Scientist: The target is a DUF5615 domain-containing protein from Planctomycetia.

Target sequence: MKIRFVLDENVRGPLWRAILRHNASGGLPIDATRVGEPPDLPLGCSDEILLEWCEREGRILVSLDQETLPVHLADRLAVGKNSPGIFLIRPNASLRGVLDALVLVAHAGDPVDSRDQVVSIP

Starting minibinder: GDDDEDDDAADEAWARNYPDLDRPPTAEELIEKLREFSEQMGMTAERAEKALARLVEAIEENEERRRRAALAAA

Modelled complex:
Amino acid sequence: MKIRFVLDENVRGPLWRAILRHNASGGLPIDATRVGEPPDLPLGCSDEILLEWCEREGRILVSLDQETLPVHLADRLAVGKNSPGIFLIRPNASLRGVLDALVLVAHAGDPVDSRDQVVSIP
Amino acid sequence: GDDDEDDDAADEAWARNYPDLDRPPTAEELIEKLREFSEQMGMTAERAEKALARLVEAIEENEERRRRAALAAA
């Protein structure tokens, strides 16, 4: 079963376009959506709503937010809730490096490795 | 217009900055990247082998999908 993603508001433009272009080029597809597209995930939603949505939909969250998402995940775990995982894009990461990481996780990854984790990518 | 029409100019600028994104990695490149990732993560040989098997299967499925699409277009 392939791992799927959702893009946080701060990466919904450039990374989204990179994913669309990658998928159109015939490579291994990345199944991603972005905040603002699902009707139950509007732009401006709180991190709590976003993380609950991610668990419900089984999608790993991809974001640039190094400072607040790890705290929100910890708060979630403290009350007995879970997460498919959060991928944080490293400073100065290339778009090629991020896309390659997403492809490898999607097609070669095991969901248990990202469950309840914050992982820096690439 | 909508966001897609405004995005055409951004897409053109993006393509100038990242031209290698128009060519997906080859199967060999993906396998090598997976080996590097597995070593960095300290995976056991068993886990690394399972990850490789999943990647190889995905590559084969994608090649078959592209082959069928090309035949349907002919």

The structures and binding effects here are model predictions, so experiments might show something different.

Suppose someone swaps A10→W + D11→P + N17→E into this starting template. Would that be an upgrade for binding?

Colleague: Yes, a predicted upgrade, and this variant becomes the template. In the binder's opening loop, W10 rests against target P14, while P11 gives up a salt bridge to target R17. On helix 1, E17 meets target S94 and L95 and hydrogen-bonds to the backbone of L95 and R96, which asparagine does not. The pose shifts too, bringing binder W14 to target I89 and A93, so no single edit can take the credit.

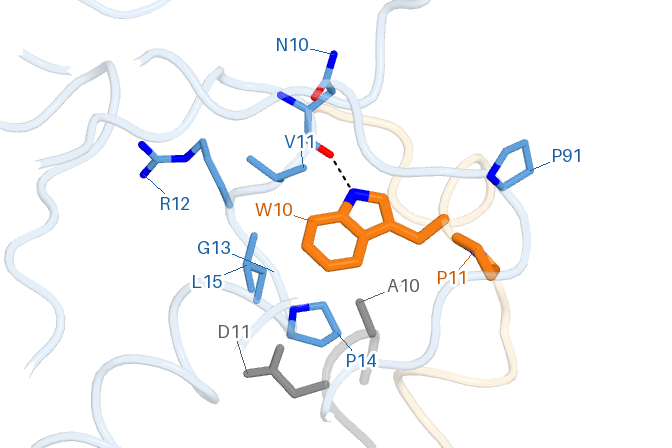
A10→W + D11→P near target R12 and P14, with the old binder laid onto the new pose; old side chains are gray, new ones orange and target residues blue. Throughout, dashed lines are the polar contacts of just the one model drawn; only those that persist from model to model count as bonds in the text.

Scientist: If L21→Q + R47→H + I59→M were the only difference from the template, would binding remain the same?

Colleague: No, it is predicted to decrease. Loop residue 21 leaves target L95 and R96 for A18. On helix 3, H47 replaces a salt bridge to target D113 with a hydrogen bond. Losing a greasy contact and a charge pair may outweigh M59's closer fit against target L28.

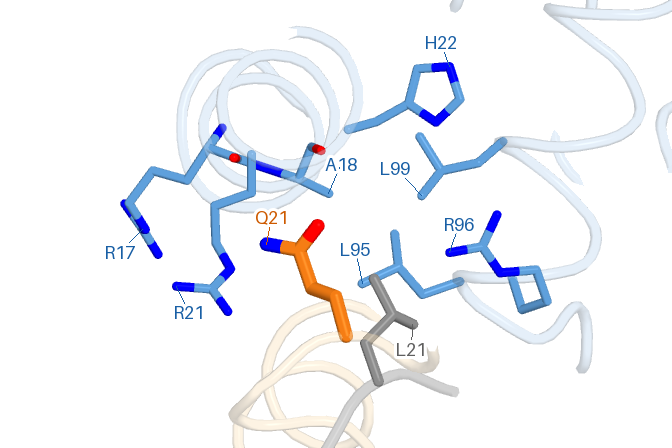
L21→Q beside target A18, L95 and R96.

Scientist: Would A15→R + Y18→E + D22→N bind better or worse than the template?

Colleague: Worse, by prediction. Binder Y18, on helix 1, lies against target R17, A18, R21 and L95. Glutamate keeps none of that, despite the arginines nearby, suggesting that this patch favors a ring over an opposite charge. Binder N22 also loses a backbone hydrogen bond to target R96, and R15 finds no partner.

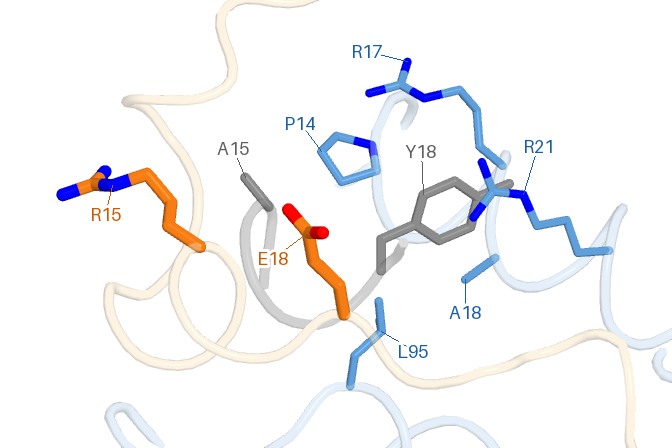
Y18→E + A15→R near target R17, R21 and L95.

Scientist: Give a verdict on E5→Q + Y18→F + R47→Y: tighter, looser or the same?

Colleague: Looser, in the model. F18 keeps only target R21, so a ring alone may not be enough. Y47 reaches target D110 and hydrogen-bonds to D113, but it cannot form arginine's salt bridge. Binder position 5 stays off the interface.

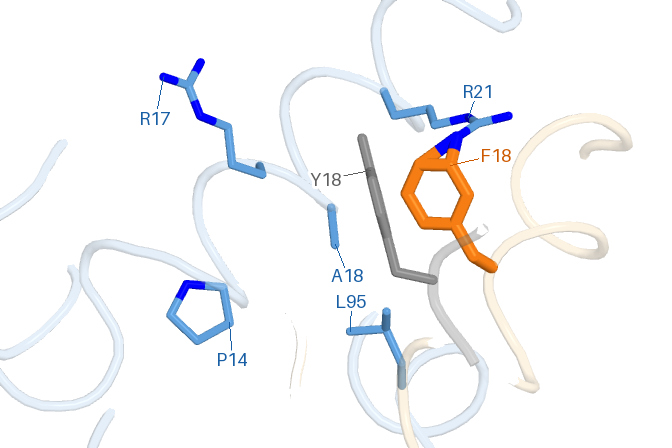
Y18→F near target A18, R21 and L95.

Scientist: With W10→F + P25→E + L30→I, does the binder hold on any differently?

Colleague: Not really; the predicted hold is much the same, so the template stays. Binder residue 10 moves from target P14 to L64. Loop residue E25 gains a salt bridge to target R96 but sits near the like-charged D100, and those effects may cancel. Position 30, on helix 2, only grazes the target either way.

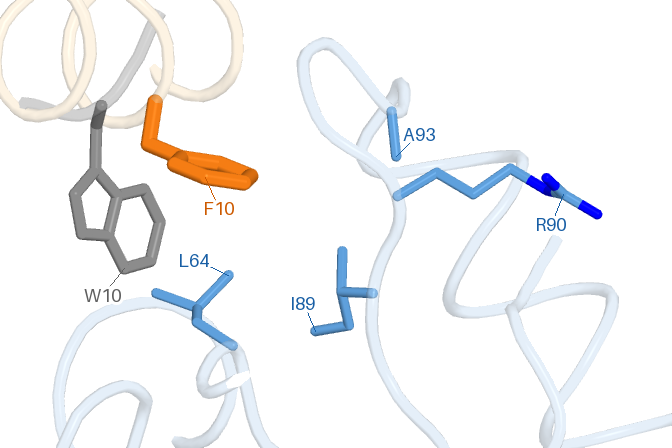
W10→F near target L64 and I89, with the old binder laid onto the new pose.

Scientist: Help me understand how L30→I + R54→Y + A58→Q affects recognition of the target.

Colleague: Predicted recognition suffers badly. On helix 3, Y54 touches target H107 but loses arginine's hydrogen bond to the A108 backbone. Q58 only brushes target L28 and H107, where alanine sits snugly. Since L30→I, here against target L104, also appears in the previous, neutral variant, the helix 3 edits are the likelier cause.

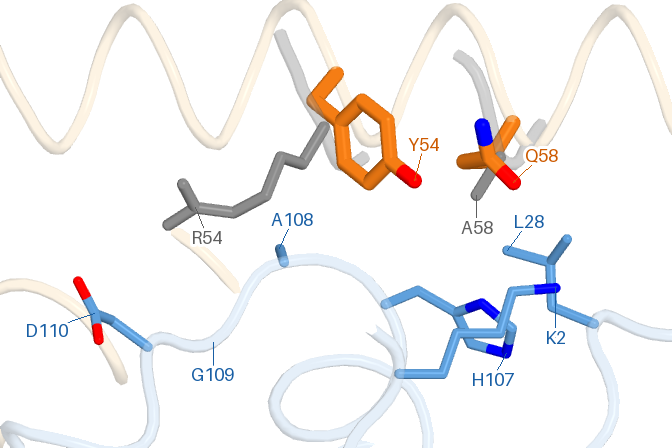
R54→Y + A58→Q around target L28, H107 and A108.

Scientist: Would swapping in W14→F + A15→V + N62→D be an upgrade?

Colleague: No, a predicted downgrade. Tryptophan's ring NH can donate a hydrogen bond, and binder W14 makes one to the target's A93 backbone. Phenylalanine cannot, and it also loses target P14, I89 and S94. On helix 3, D62 similarly lacks the donor that asparagine offers the target's G26 backbone. Binder V15 merely skims target L95.

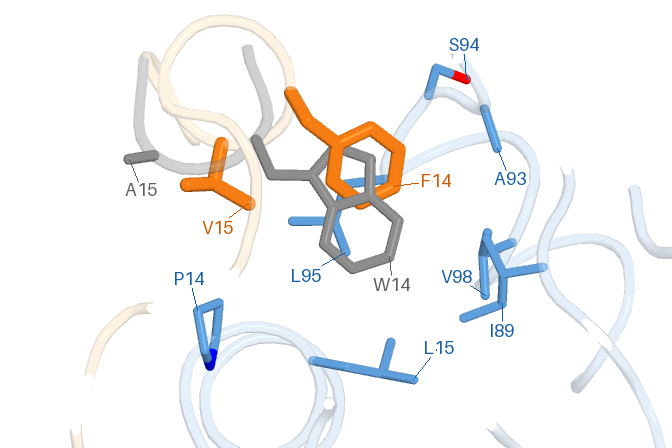
W14→F + A15→V near target I89, A93 and L95.

Scientist: If only P24→L + K33→Y + A58→P changed, would binding stay the same?

Colleague: No, the model has it falling sharply. Loop residue L24 gains contact with target S25 through G27, but Y33, on helix 2, loses lysine's salt bridge to target D100. P58 loses target L28, and a proline within helix 3 may also distort it.

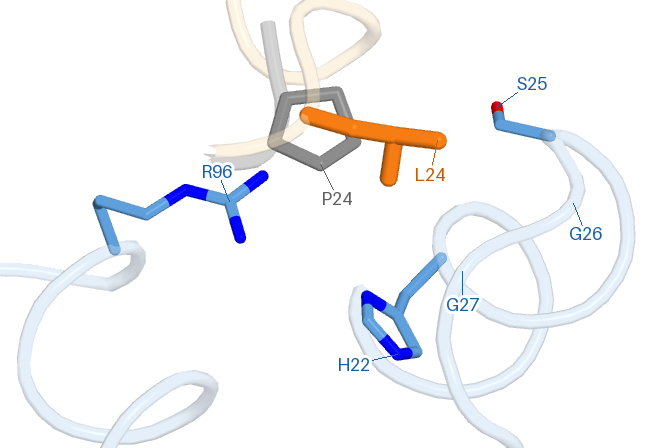
P24→L beside target S25, G26 and G27.

Scientist: Does E5→N + W14→M + N62→V bind better or worse?

Colleague: It is expected to bind worse. M14 touches only target A93, without the hydrogen bond, and V62 keeps target L28 but cannot bond to G26. As with W14→F, neighboring binder E17 loses its hydrogen bonds, hinting that tryptophan helps seat helix 1. N5 contacts nothing.

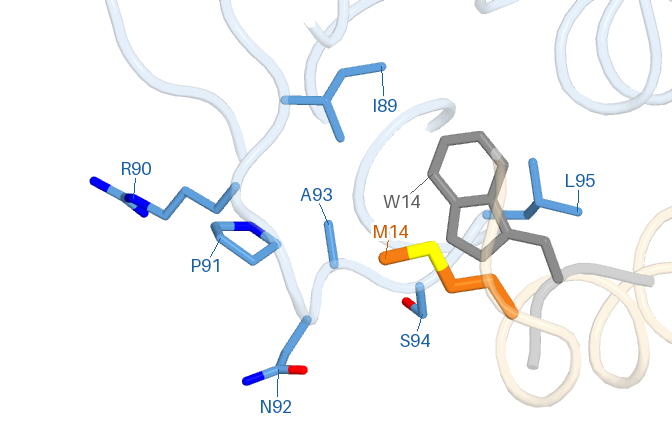
W14→M near target I89, A93 and L95.

Scientist: And A51→G + R54→K + R66→F: tighter, looser or the same?

Colleague: The prediction is looser. All of these lie on helix 3. Glycine removes the methyl group resting on target A108 and may make the helix floppier. K54 shifts its backbone hydrogen bond from target A108 to G109, while F66 loses target G26 entirely.

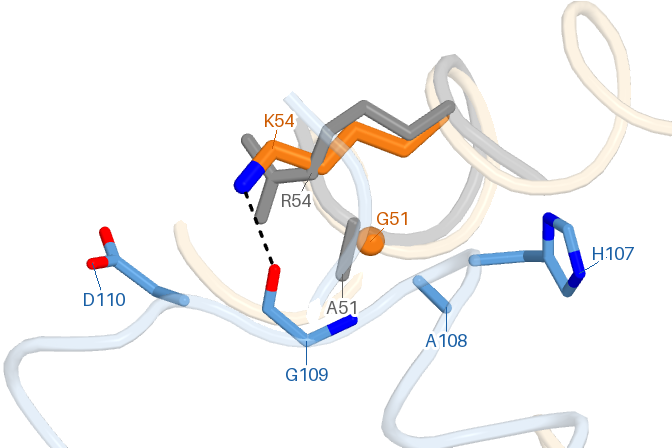
R54→K + A51→G beside target A108 and G109.

Scientist: Does W10→F + A13→D + E57→V change the binder's grip?

Colleague: Not really; the computed grip is about the same, and the template is kept. F10 rests on target P14 as tryptophan does, while binder positions 13 and 57 have no lasting partners before or after. Position 10 seems to accept either ring.

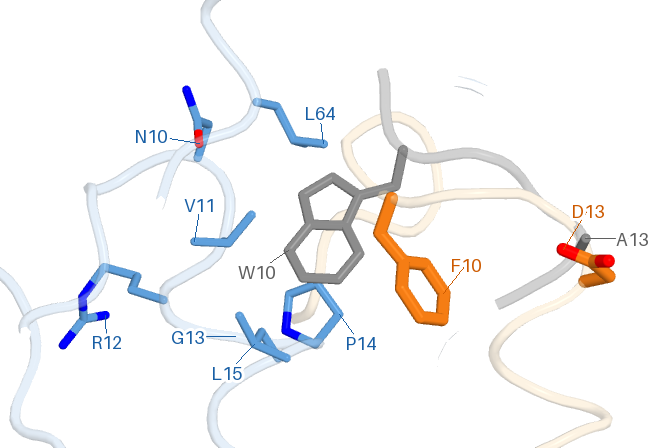
W10→F + A13→D near target P14 and L64.

Scientist: What does M43→Y + R47→K + A58→N do to recognition?

Colleague: Recognition is predicted to improve, and this becomes the template. Loop residue Y43 hydrogen-bonds to target D113, which methionine hardly reaches. K47 preserves the D113 salt bridge and adds contact with target D110. N58 trades target L28 for K2 and hydrogen-bonds to the H107 backbone, as binder L55 now does through its own backbone. The added polar bonds plausibly help, though the edits' shares can't be separated.

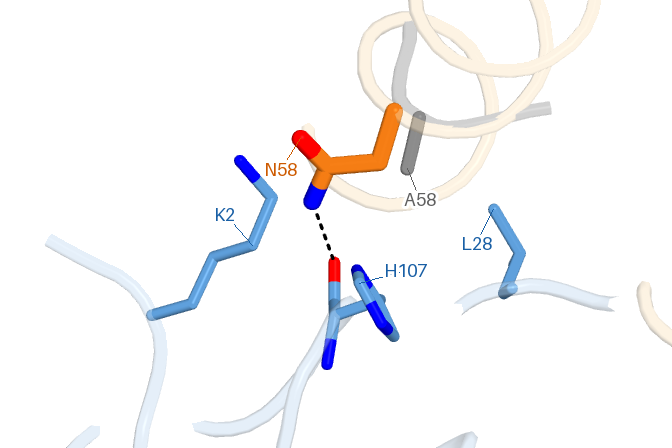
A58→N among target K2, L28 and H107.

Scientist: Suppose we add D2→W + W14→F + Y18→E. Is that an upgrade?

Colleague: No, the model calls it a downgrade. Binder W2 finds target L64, but F14 loses target V11, P14, I89 and the A93 hydrogen bond, and E18 again has no partner. A new contact on the binder's tail apparently cannot replace those of helix 1.

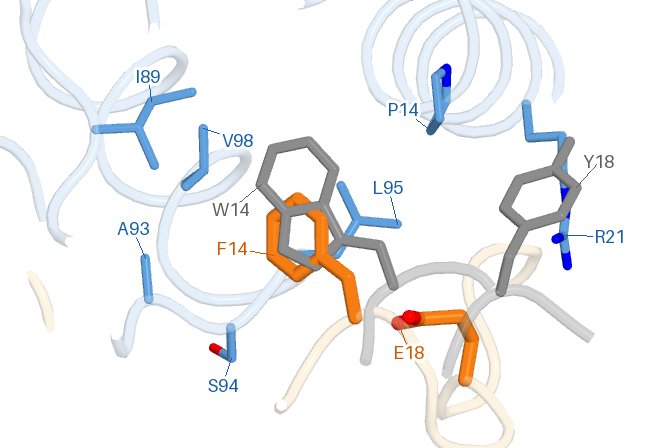
W14→F + Y18→E near target R21, A93 and L95.

Scientist: Would binding remain the same with D2→Q + E17→F + R66→Q?

Colleague: No, predicted binding decreases. F17 loses glutamate's contacts with target S94, L95 and R96, and the pose shifts. A carboxylate can accept hydrogen bonds from backbone NH groups and a phenyl ring is no substitute, which probably matters most. Binder Q2 loses only a faint touch on target R34, and Q66 keeps target G26.

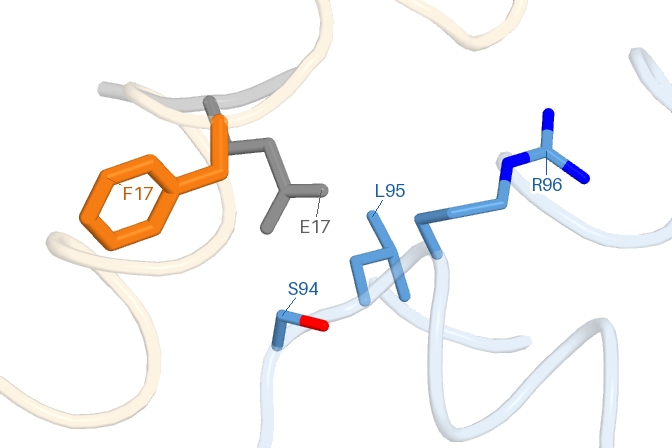
E17→F beside target S94, L95 and R96.

Scientist: Would L21→F + L34→F + N62→S bind better or worse than the template?

Colleague: Worse, the model says. F21 keeps leucine's partners, target L95 and R96, but neighboring binder D22 loses R96. On helix 2, F34 retains target A108 and loses L104. S62 seems too short to keep the hydrogen bond to target G26. Bigger hydrophobic side chains bring no evident benefit here.

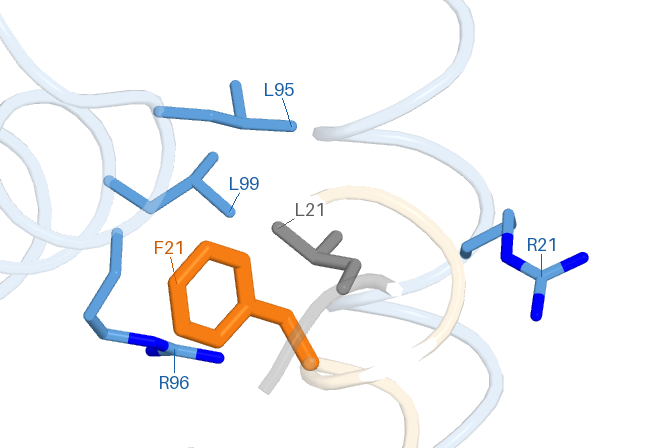
L21→F beside target L95 and R96.

Scientist: What's the verdict on R54→A + L55→W + N58→V?

Colleague: Much looser, as modelled. W55 spreads across target L28, V103, L104, H107 and A108, but its backbone hydrogen bond to H107 disappears. A54 loses the bonds to target A108 and G109, and V58 loses the one to H107. Extra hydrophobic contact seems a poor exchange for those bonds.

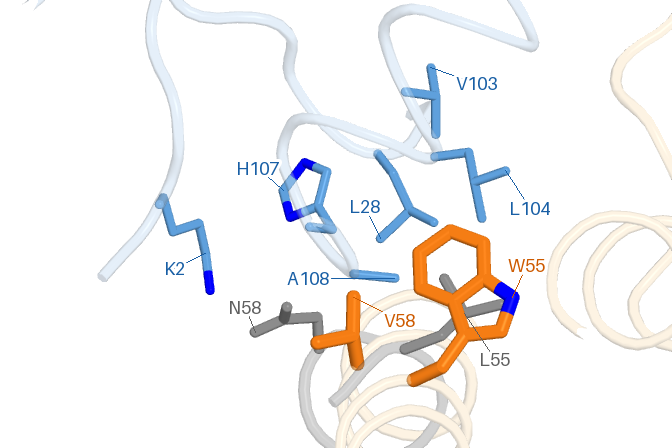
L55→W + N58→V around target L28, L104 and H107.

Scientist: If we swap in E5→Y + P25→Y + E61→L, does the hold change?

Colleague: Yes, the binder is predicted to lose some hold. Y25 reaches target R96 and hydrogen-bonds to D100, but binder K33 loses its salt bridge to that same aspartate. On helix 3, L61 gives up a salt bridge to target K2, and Y5 touches nothing. The lost charge pairs are plausible causes.

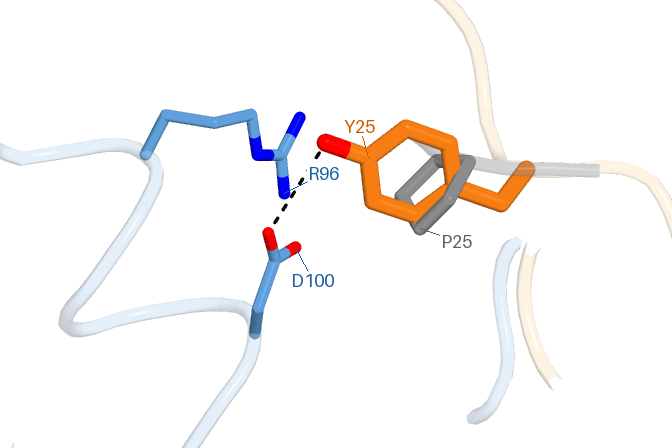
P25→Y beside target R96 and D100.

Scientist: How is recognition affected by A9→P + A51→G + N58→H?

Colleague: It suffers greatly in the prediction. H58 keeps asparagine's partners and even adds a hydrogen bond to target H107, so its contacts don't explain the drop. G51 again pulls away from target A108. P9 has no partner but might reshape the opening loop, as binder Y18 loses target L95.

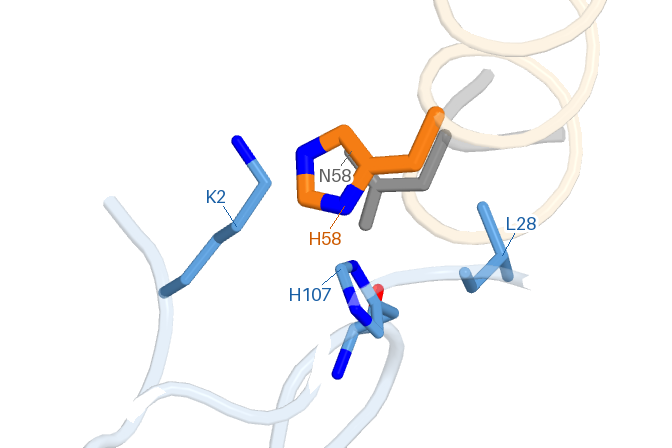
N58→H among target K2, L28 and H107.

Scientist: Would Y18→K + P25→M + Q40→E be an upgrade?

Colleague: No, a large predicted downgrade. K18 loses all of tyrosine's contacts, perhaps partly through repulsion by target R17 and R21, and binder L21 slides off target L95 and R96. M25 keeps target D100, while E40, on helix 2, only grazes target R90.

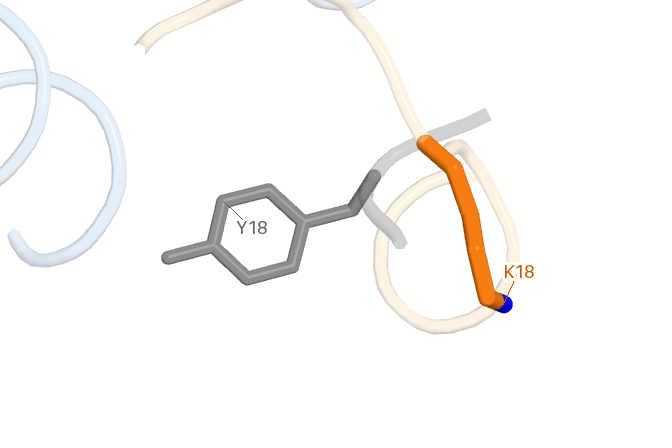
Y18→K, with the old binder laid onto the new pose and no target residue near enough to be drawn.

Scientist: Which design comes out best overall?

Colleague: The template carrying A10→W + D11→P + N17→E and M43→Y + R47→K + A58→N. It is predicted to bind far better than the start, with a confidently modelled interface.

Its sequence: GDDDEDDDAWPEAWAREYPDLDRPPTAEELIEKLREFSEQMGYTAEKAEKALARLVENIEENEERRRRAALAAA

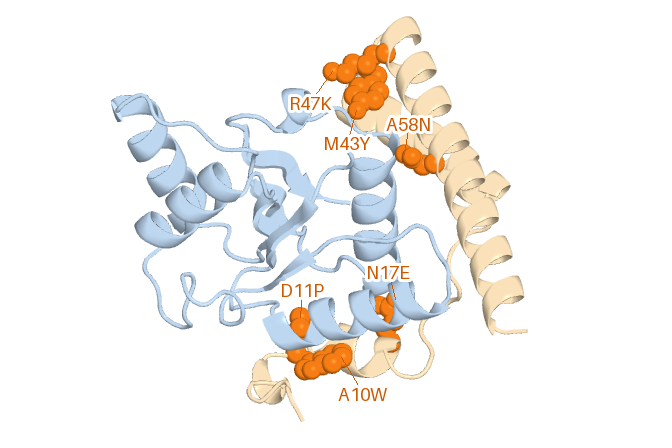
The whole final complex, target pale blue and binder pale orange, with side chains that differ from the start as orange spheres.

Scientist: So what does this target want from a binder?

Colleague: The edits come in groups, so each preference is an inference. Around target L95, the predictions favor binder W14 for its bulk and hydrogen-bond donor, E17 to accept backbone hydrogen bonds, Y18 to span the patch by target R21, and leucine at 21. Position 10 takes tryptophan or phenylalanine.

Along the target's L104 to D113 stretch, they favor binder L34 and A51 for compact hydrophobic contact, R54 and N58 for bonds to the backbone, and Y43 with a positive residue at 47 for target D113. Elsewhere, binder N62 bonds to target G26, while K33 and E61 pair with target D100 and K2.

They disfavor charges at binder position 18, smaller side chains at 14, glycine or proline at the helix 3 contacts, and added bulk that costs a hydrogen bond or salt bridge.